# Substitutions in a minibinder against a gluconate 2-dehydrogenase subunit 3 family protein

The target was a gluconate 2-dehydrogenase subunit 3 family protein from Acidobacteriota.

Target sequence: MQRREALKLLAGAAAMPLLSHSAFGLFRQVHEQLPTSPALKTLNPHQDATVTTLAEIIIPQTDTPGAKEARVNEFIDVIVSEWYDAQERSIFLKGLADLDARCRDLFAHDFVDCAAKQQVQIVTELDEGLTRIREAAVPGTTRKLHRLNPEEVNFFYMMKQLTLVGYYTSEEGSEEELHYEIIPSAHGGCTPIDKKGSET

Starting minibinder: MSLKFNGKLTKKEKKFYKDLLDFLEKNFEISKKEKREFKEIRKFLDNADKLYPNPKIRKYQHKKYVKILIRTILRKL

Modelled complex:
């Protein structure tokens, strides 16, 4: 299950929604801004397409909605516009440009114009780079020919966290979690019961 | 519990933000900068009207502190 795979990065945080109703509620309120601000505030159409494509690779549609249907791109636009500081906004927007530059070097196209397998390859490499940095105390596990730089990994970390938070605090993503919580035996536990596995 | 700030913190809103700060301090490693920011936020939650009698400044400070909280959560998760 691709959704559950994404939740494993938040596995410790899966119990945290019980302990931090405030954190979940805070991001739910960001989603409530989306109906009142349908136009993009910061992302241009190309950047929006890049973000939408990245988010859908991270949380693809399966038998349940993916990140695109959950309007994760619009959630990200609000965070970048209203809630990031200038430095964070600059890092994120530069990261989108750097992704395109990398894709042009590797595949002769901007990210959104690459073949789907090439897009998945780049996202996989970024995610592996992120994993290596989070495991920095394990020498000998780092052996990548592409030599990702720290700024690319930092951008992808931001993108992945925004996607995960945006999805699981959306109506679409949270309804899957709330559906399990509403089952009569739920008592204040927010930890979802594992329902399905699926692979991407 | 609301990103909208109507000029005065309710008892419910103060509890909401205090619980969030407690959660972050209990579950994550908190830097020196983050400790200073959290201390400022707690002081604001208790004393907003006294510290910032001008409602425009108070609304600005509230948004500043919500930004800090949103950004901190995103960095820690």

All structures and binding effects described here were computed, and none was tested by experiment.

## Step 1: F16A/D19L

In the binder's first helix, F16 lay against target S22 and L26, while D19 only grazed target S22. Substituting them with alanine and leucine was predicted to weaken binding, so the starting design remained the template, the best design so far. The variant could not be placed reliably on the target. Alanine may have been too short to maintain the packing, but the lost aspartate could also have been responsible.

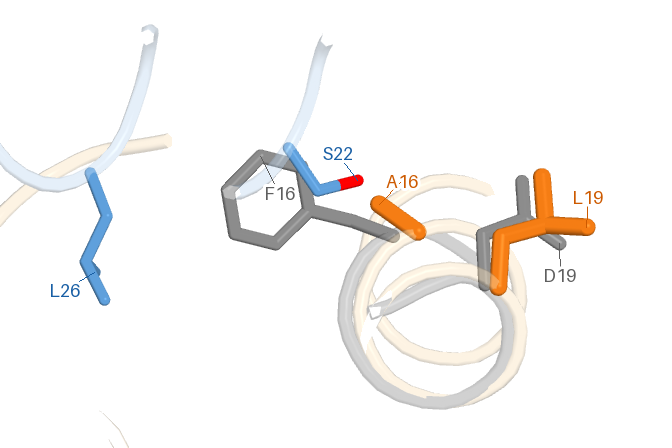
Binder F16A/D19L overlaid on the template's pose near target S22 and L26, with old side chains in gray, new ones in orange and target residues in blue. The close-ups each come from a single predicted structure, whose polar contacts are dashed; the discussion ignores those that don't recur across predictions.

## Step 2: I70T/L74Y

Both substitutions fell in the binder's third helix, where I70 touched target L26, F27 and W83, and L74 touched target F27, L162 and V165. Predicted affinity decreased sharply, and no convincing complex emerged. Threonine probably covered this hydrophobic surface poorly, and tyrosine may have crowded it, though their effects could not be separated.

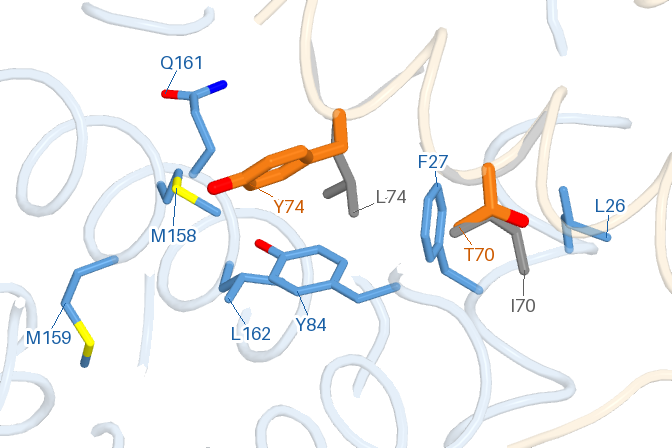
Binder I70T/L74Y overlaid on the template's pose, with target residues including L26, F27 and L162.

## Step 3: L3I

Binder L3, in the N-terminal loop, contacted target L26, Q29, V30 and W83 and made a backbone hydrogen bond to Q29. With isoleucine there, predicted affinity was essentially unchanged, and the template kept its leucine. I3 retained the hydrogen bond and most of the packing, trading target L26 for Q33. The site apparently accepted either branched aliphatic shape.

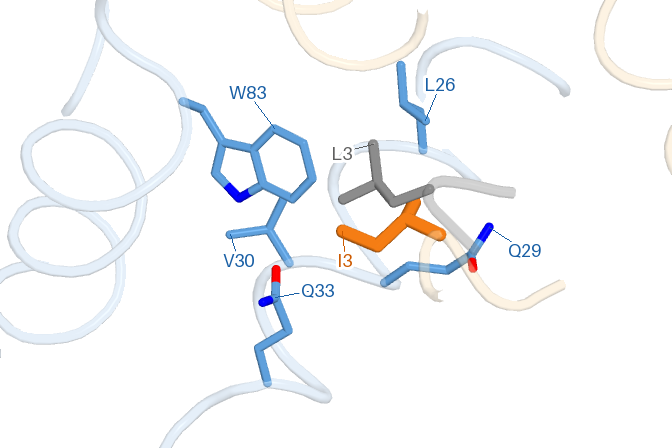
Binder L3I among target L26, Q29, V30, Q33 and W83.

## Step 4: L3Y/K67N

Tyrosine replaced the same loop leucine, and asparagine replaced binder K67, which rested on target W83 from the third helix. The pair was predicted to impair binding and was set aside. With no dependable placement, the cause remained open: the ring may have fitted the leucine's site badly, or asparagine may have been too short to lie along the tryptophan.

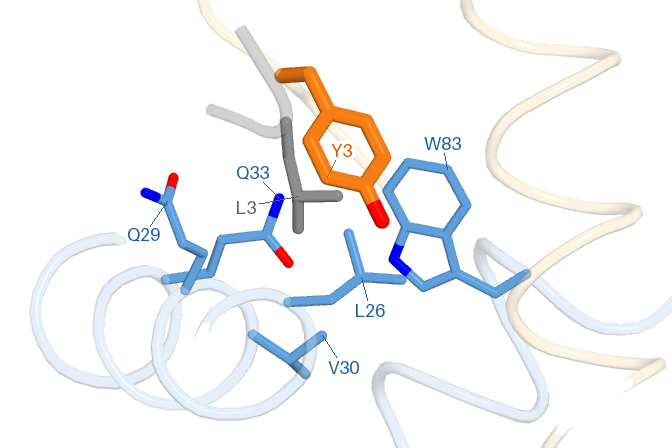
Binder L3Y overlaid on the template's pose beside target L26, Q29, V30, Q33 and W83.

## Step 5: K67I

This step changed binder K67 alone, putting isoleucine where the lysine had met target W83. The modelled interface deteriorated severely, leaving the binder's position uncertain. Hydrophobicity alone was evidently insufficient. Lysine can lay its flexible chain on an aromatic ring while keeping its charged tip available to polar partners, which a β-branched isoleucine cannot do.

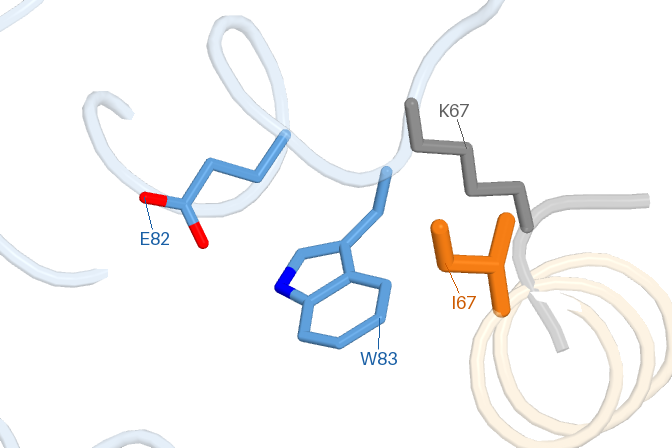
Binder K67I next to target E82 and W83.

## Step 6: L3R

Arginine took the place of binder L3, which sat among target L26, Q29, V30 and W83. A large decrease in predicted affinity followed, with no well-defined bound arrangement. The likely difficulty was accommodating a long, charged side chain in a mostly nonpolar site.

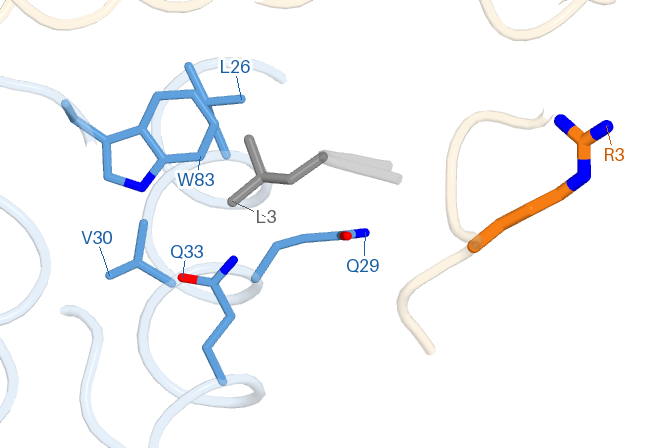
Binder L3R overlaid on the template's pose near target L26, Q29, V30, Q33 and W83.

## Step 7: N27R/L74K

Binder N27, in the first helix, had no persistent contact with the target, whereas L74 nestled against target F27, L162 and V165. Making both positions basic was predicted to weaken binding greatly. The model offered no trustworthy contacts to inspect. Burying a lysine in that hydrophobic patch seemed the more plausible cause, although neither substitution was tried alone.

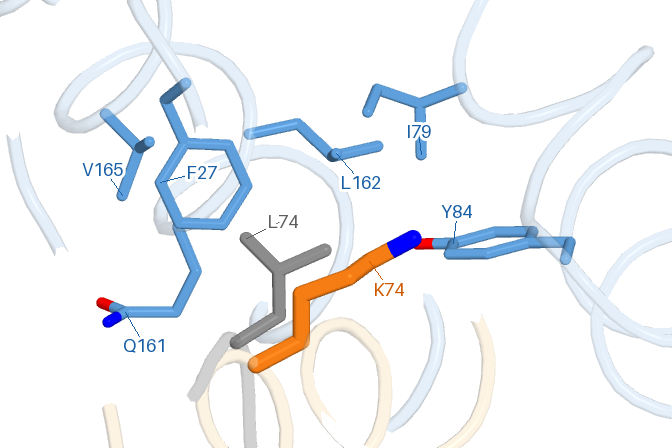
Binder L74K overlaid on the template's pose, with target residues including F27, L162 and V165.

## Step 8: K67L/R71L

Leucines replaced two basic residues a turn apart in the binder's third helix: K67, on target W83, and R71, which lay against target E88 and formed a salt bridge with it. Predicted affinity decreased steeply, and the binder found no clear placement. Leucine could not preserve the salt bridge, and the result for K67I suggested that losing the lysine was costly too.

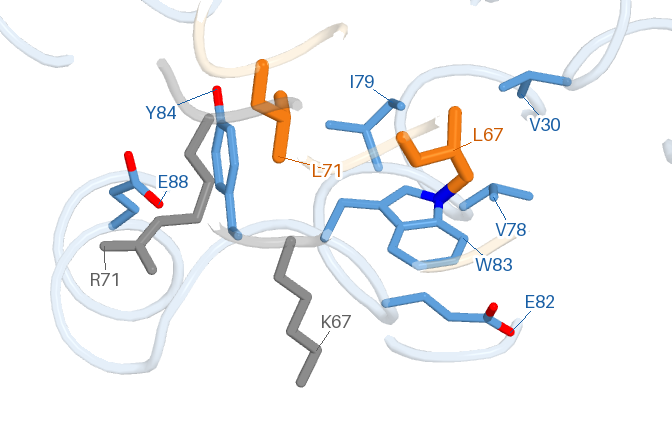
Binder K67L/R71L with target residues including E82, W83, Y84 and E88.

## Step 9: F23A

Binder F23, in the first helix, leaned on target loop residues L19 and S20. Trimming it to alanine left the modelled interface about as good as before, and the substitution was not carried forward. The alanine only brushed target S20, so the ring's contacts had probably contributed little.

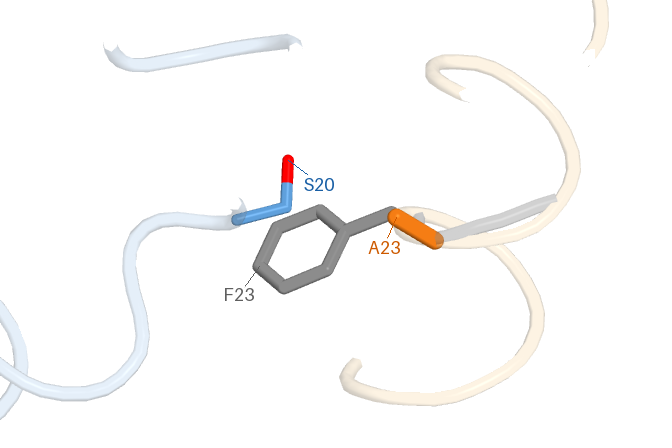
Binder F23A near target S20, with the template overlaid on the variant's pose.

## Step 10: L3N/R71Y

Asparagine replaced binder L3 beside target V30 and W83, and tyrosine replaced binder R71, the salt-bridge partner of target E88. Together they were predicted to impair binding severely, and the complex was poorly defined. The loss could have come from reduced nonpolar packing in the loop, from the missing charge pair, or from both.

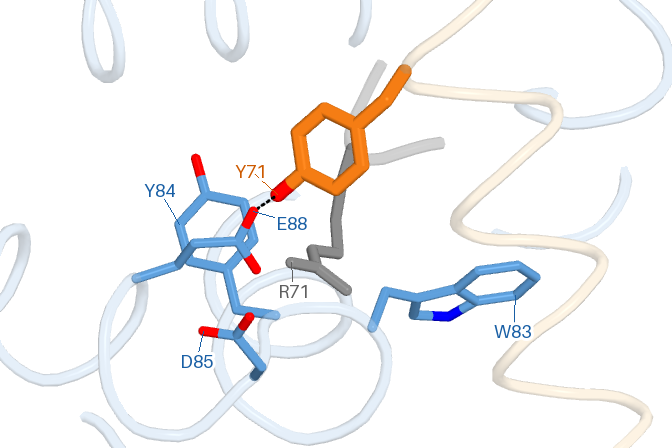
Binder R71Y beside target W83, Y84, D85 and E88.

## Step 11: L20W

Binder L20, which met target S22 and A23 from the first helix, became tryptophan. The modelled interface deteriorated greatly, with no reliable docking of the variant. Small target residues such as these let a helix approach closely, and there was probably too little room for an indole ring.

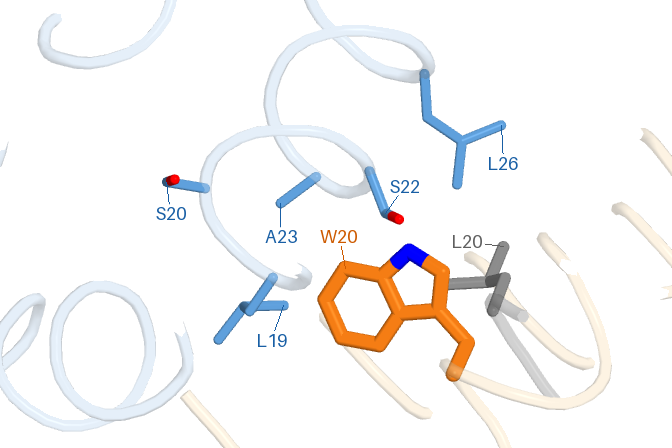
Binder L20W with target L19, S20, S22, A23 and L26.

## Step 12: K63H

In the third helix, binder K63 formed a salt bridge with target E82 and touched target W83. Histidine at this position was predicted to strengthen binding, and the variant became the template. H63 gave up the salt bridge but packed against both E82 and W83. A compact polar ring may have fitted there better than a mobile lysine, and exposed salt bridges often contribute little because water competes for both charges.

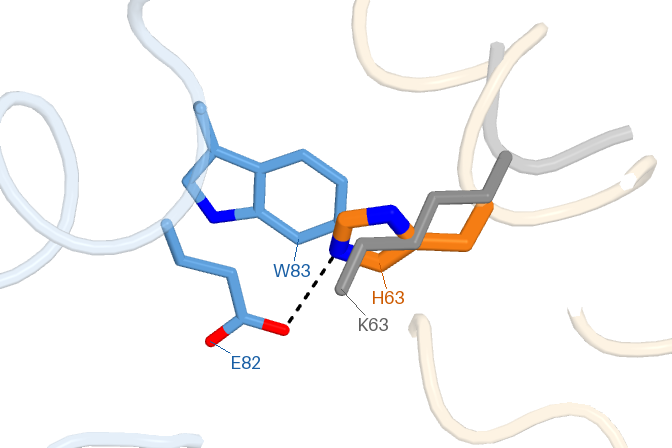
Binder K63H beside target E82 and W83.

## Step 13: D19R

On the K63H template, arginine reversed the charge of binder D19, which made only glancing contact with target S22. Predicted affinity decreased sharply, so the aspartate stayed. R19 made the same marginal contact, leaving the result unexplained by the interface contacts. An effect on longer-range electrostatics or on the binder's own helix was possible.

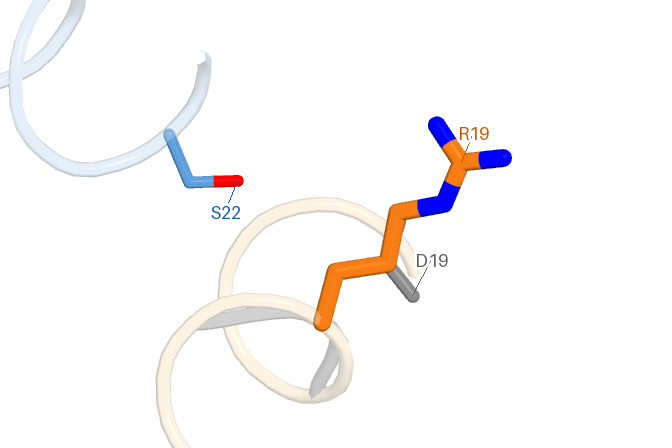
Binder D19R near target S22, with the template overlaid on the variant's pose.

## Step 14: L3K

In this template, binder L3 contacted target Q29, V30, Q33 and W83 and still made its backbone hydrogen bond to Q29. Substituting lysine was predicted to weaken binding drastically, and no credible bound structure resulted. As with arginine, a charged tip probably suited this site poorly, despite the aliphatic chain beneath it.

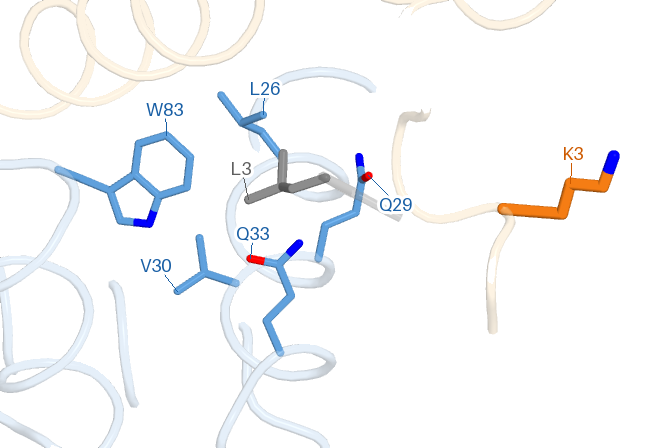
Binder L3K overlaid on the template's pose among target L26, Q29, V30, Q33 and W83.

## Step 15: I73T

Threonine replaced binder I73, which touched target A23 and F27 from near the end of the third helix. The modelled interface improved, and I73T joined K63H in the template. T73 kept only the F27 contact. Nearby, binder L74 gained a backbone hydrogen bond to target Q161, while binder I70 lost contact with target F27. The smaller side chain may have let the end of the helix settle more favorably against the target.

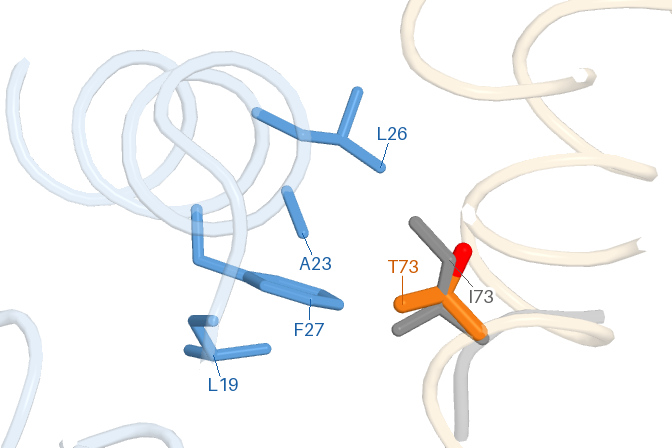
Binder I73T with target L19, A23, L26 and F27.

## Step 16: H62Y

Binder H62, in the third helix, had no lasting contact with the target. Its substitution by tyrosine was predicted to impair binding and was not retained. Y62 did not engage the target either, but binder K67 lost a hydrogen bond to the backbone of target Y84, along with a presumably unfavorable approach to target R89. An indirect shift of the helix could have been responsible, though these opposing changes did not settle the matter.

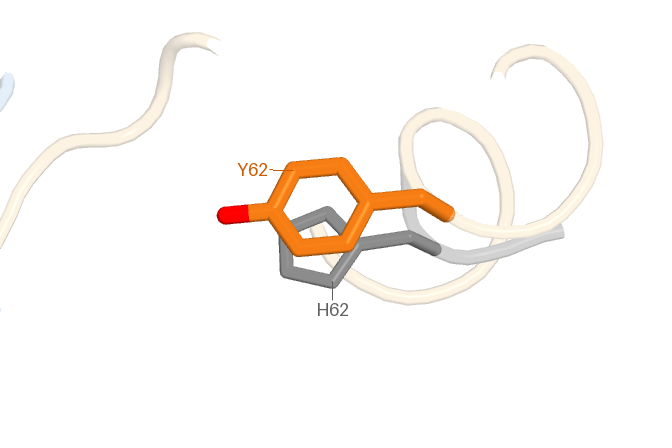
Binder H62Y, with no target residue near enough to be drawn.

## Step 17: F16L/Q61M

Binder F16 now lay against target S22, G25 and L26, with a backbone hydrogen bond to S22, while binder Q61 in the third helix had no consistent target partner. With leucine and methionine in their places, predicted affinity increased, and both substitutions were kept.

L16 still touched target S22 and G25, without the hydrogen bond, and M61 made no regular target contact. Binder L20 picked up target L26 and binder Y17 gained a hydrogen bond to target Q29, while binder L77 lost target L19. Leucine may have let the first helix reseat while preserving packing that alanine could not, but a contribution from Q61M could not be excluded.

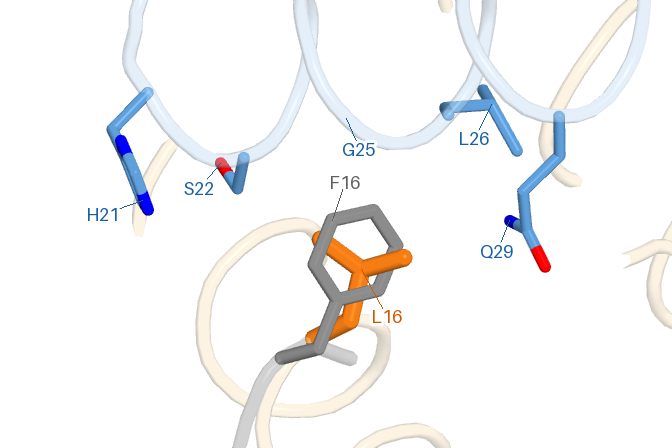
Binder F16L with target H21, S22, G25, L26 and Q29.

## The final design and what the target wants

The best design carried F16L/Q61M/K63H/I73T and was predicted to bind much more strongly than the starting minibinder, with a confidently modelled interface.

Final sequence: MSLKFNGKLTKKEKKLYKDLLDFLEKNFEISKKEKREFKEIRKFLDNADKLYPNPKIRKYMHHKYVKILIRTTLRKL

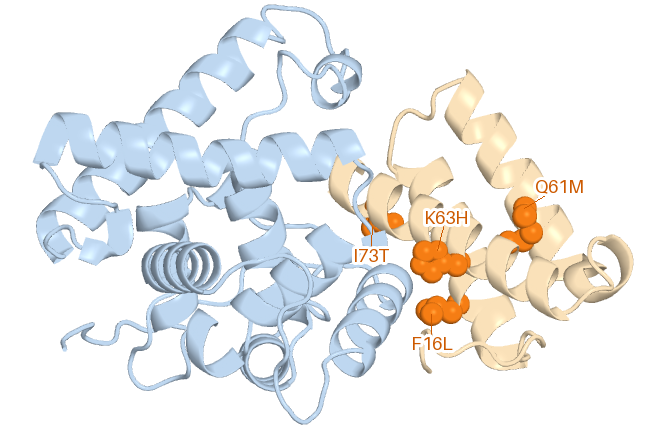
The whole final complex, with the target in pale blue, the binder in pale orange and the side chains of F16L/Q61M/K63H/I73T as orange spheres.

The predictions favored a binder that surrounded target W83 and covered the hydrophobic surface formed by target L26, F27, L162 and V165. The binder's third helix did much of this: H63, V66, K67, I70 and R71 all met the tryptophan, I70 also reached target L26, and T73 and L74 lay on target F27. Aliphatic residues appeared preferable at binder positions 70 and 74, although that evidence came only from paired substitutions. At position 73, the smaller threonine was favored over isoleucine.

Near the target's acidic residues, the models favored polar or basic side chains that could also pack. In the final complex, binder H63 hydrogen-bonded to target E82, and binder R71 formed salt bridges with target D85 and E88. Every variant that replaced binder K67 or R71 had lower predicted affinity, though only K67I isolated the effect.

Elsewhere on the binder, the predictions favored leucine or isoleucine at position 3, leucine at 20 and, alongside Q61M, leucine at 16, while the ring of F23 was dispensable. They argued against a positive charge at positions 3 and 19 and probably 74, a bulky ring at 20, and tyrosine at 62. Binder D19 and H62 were best left alone in these models, despite having little or no contact with the target.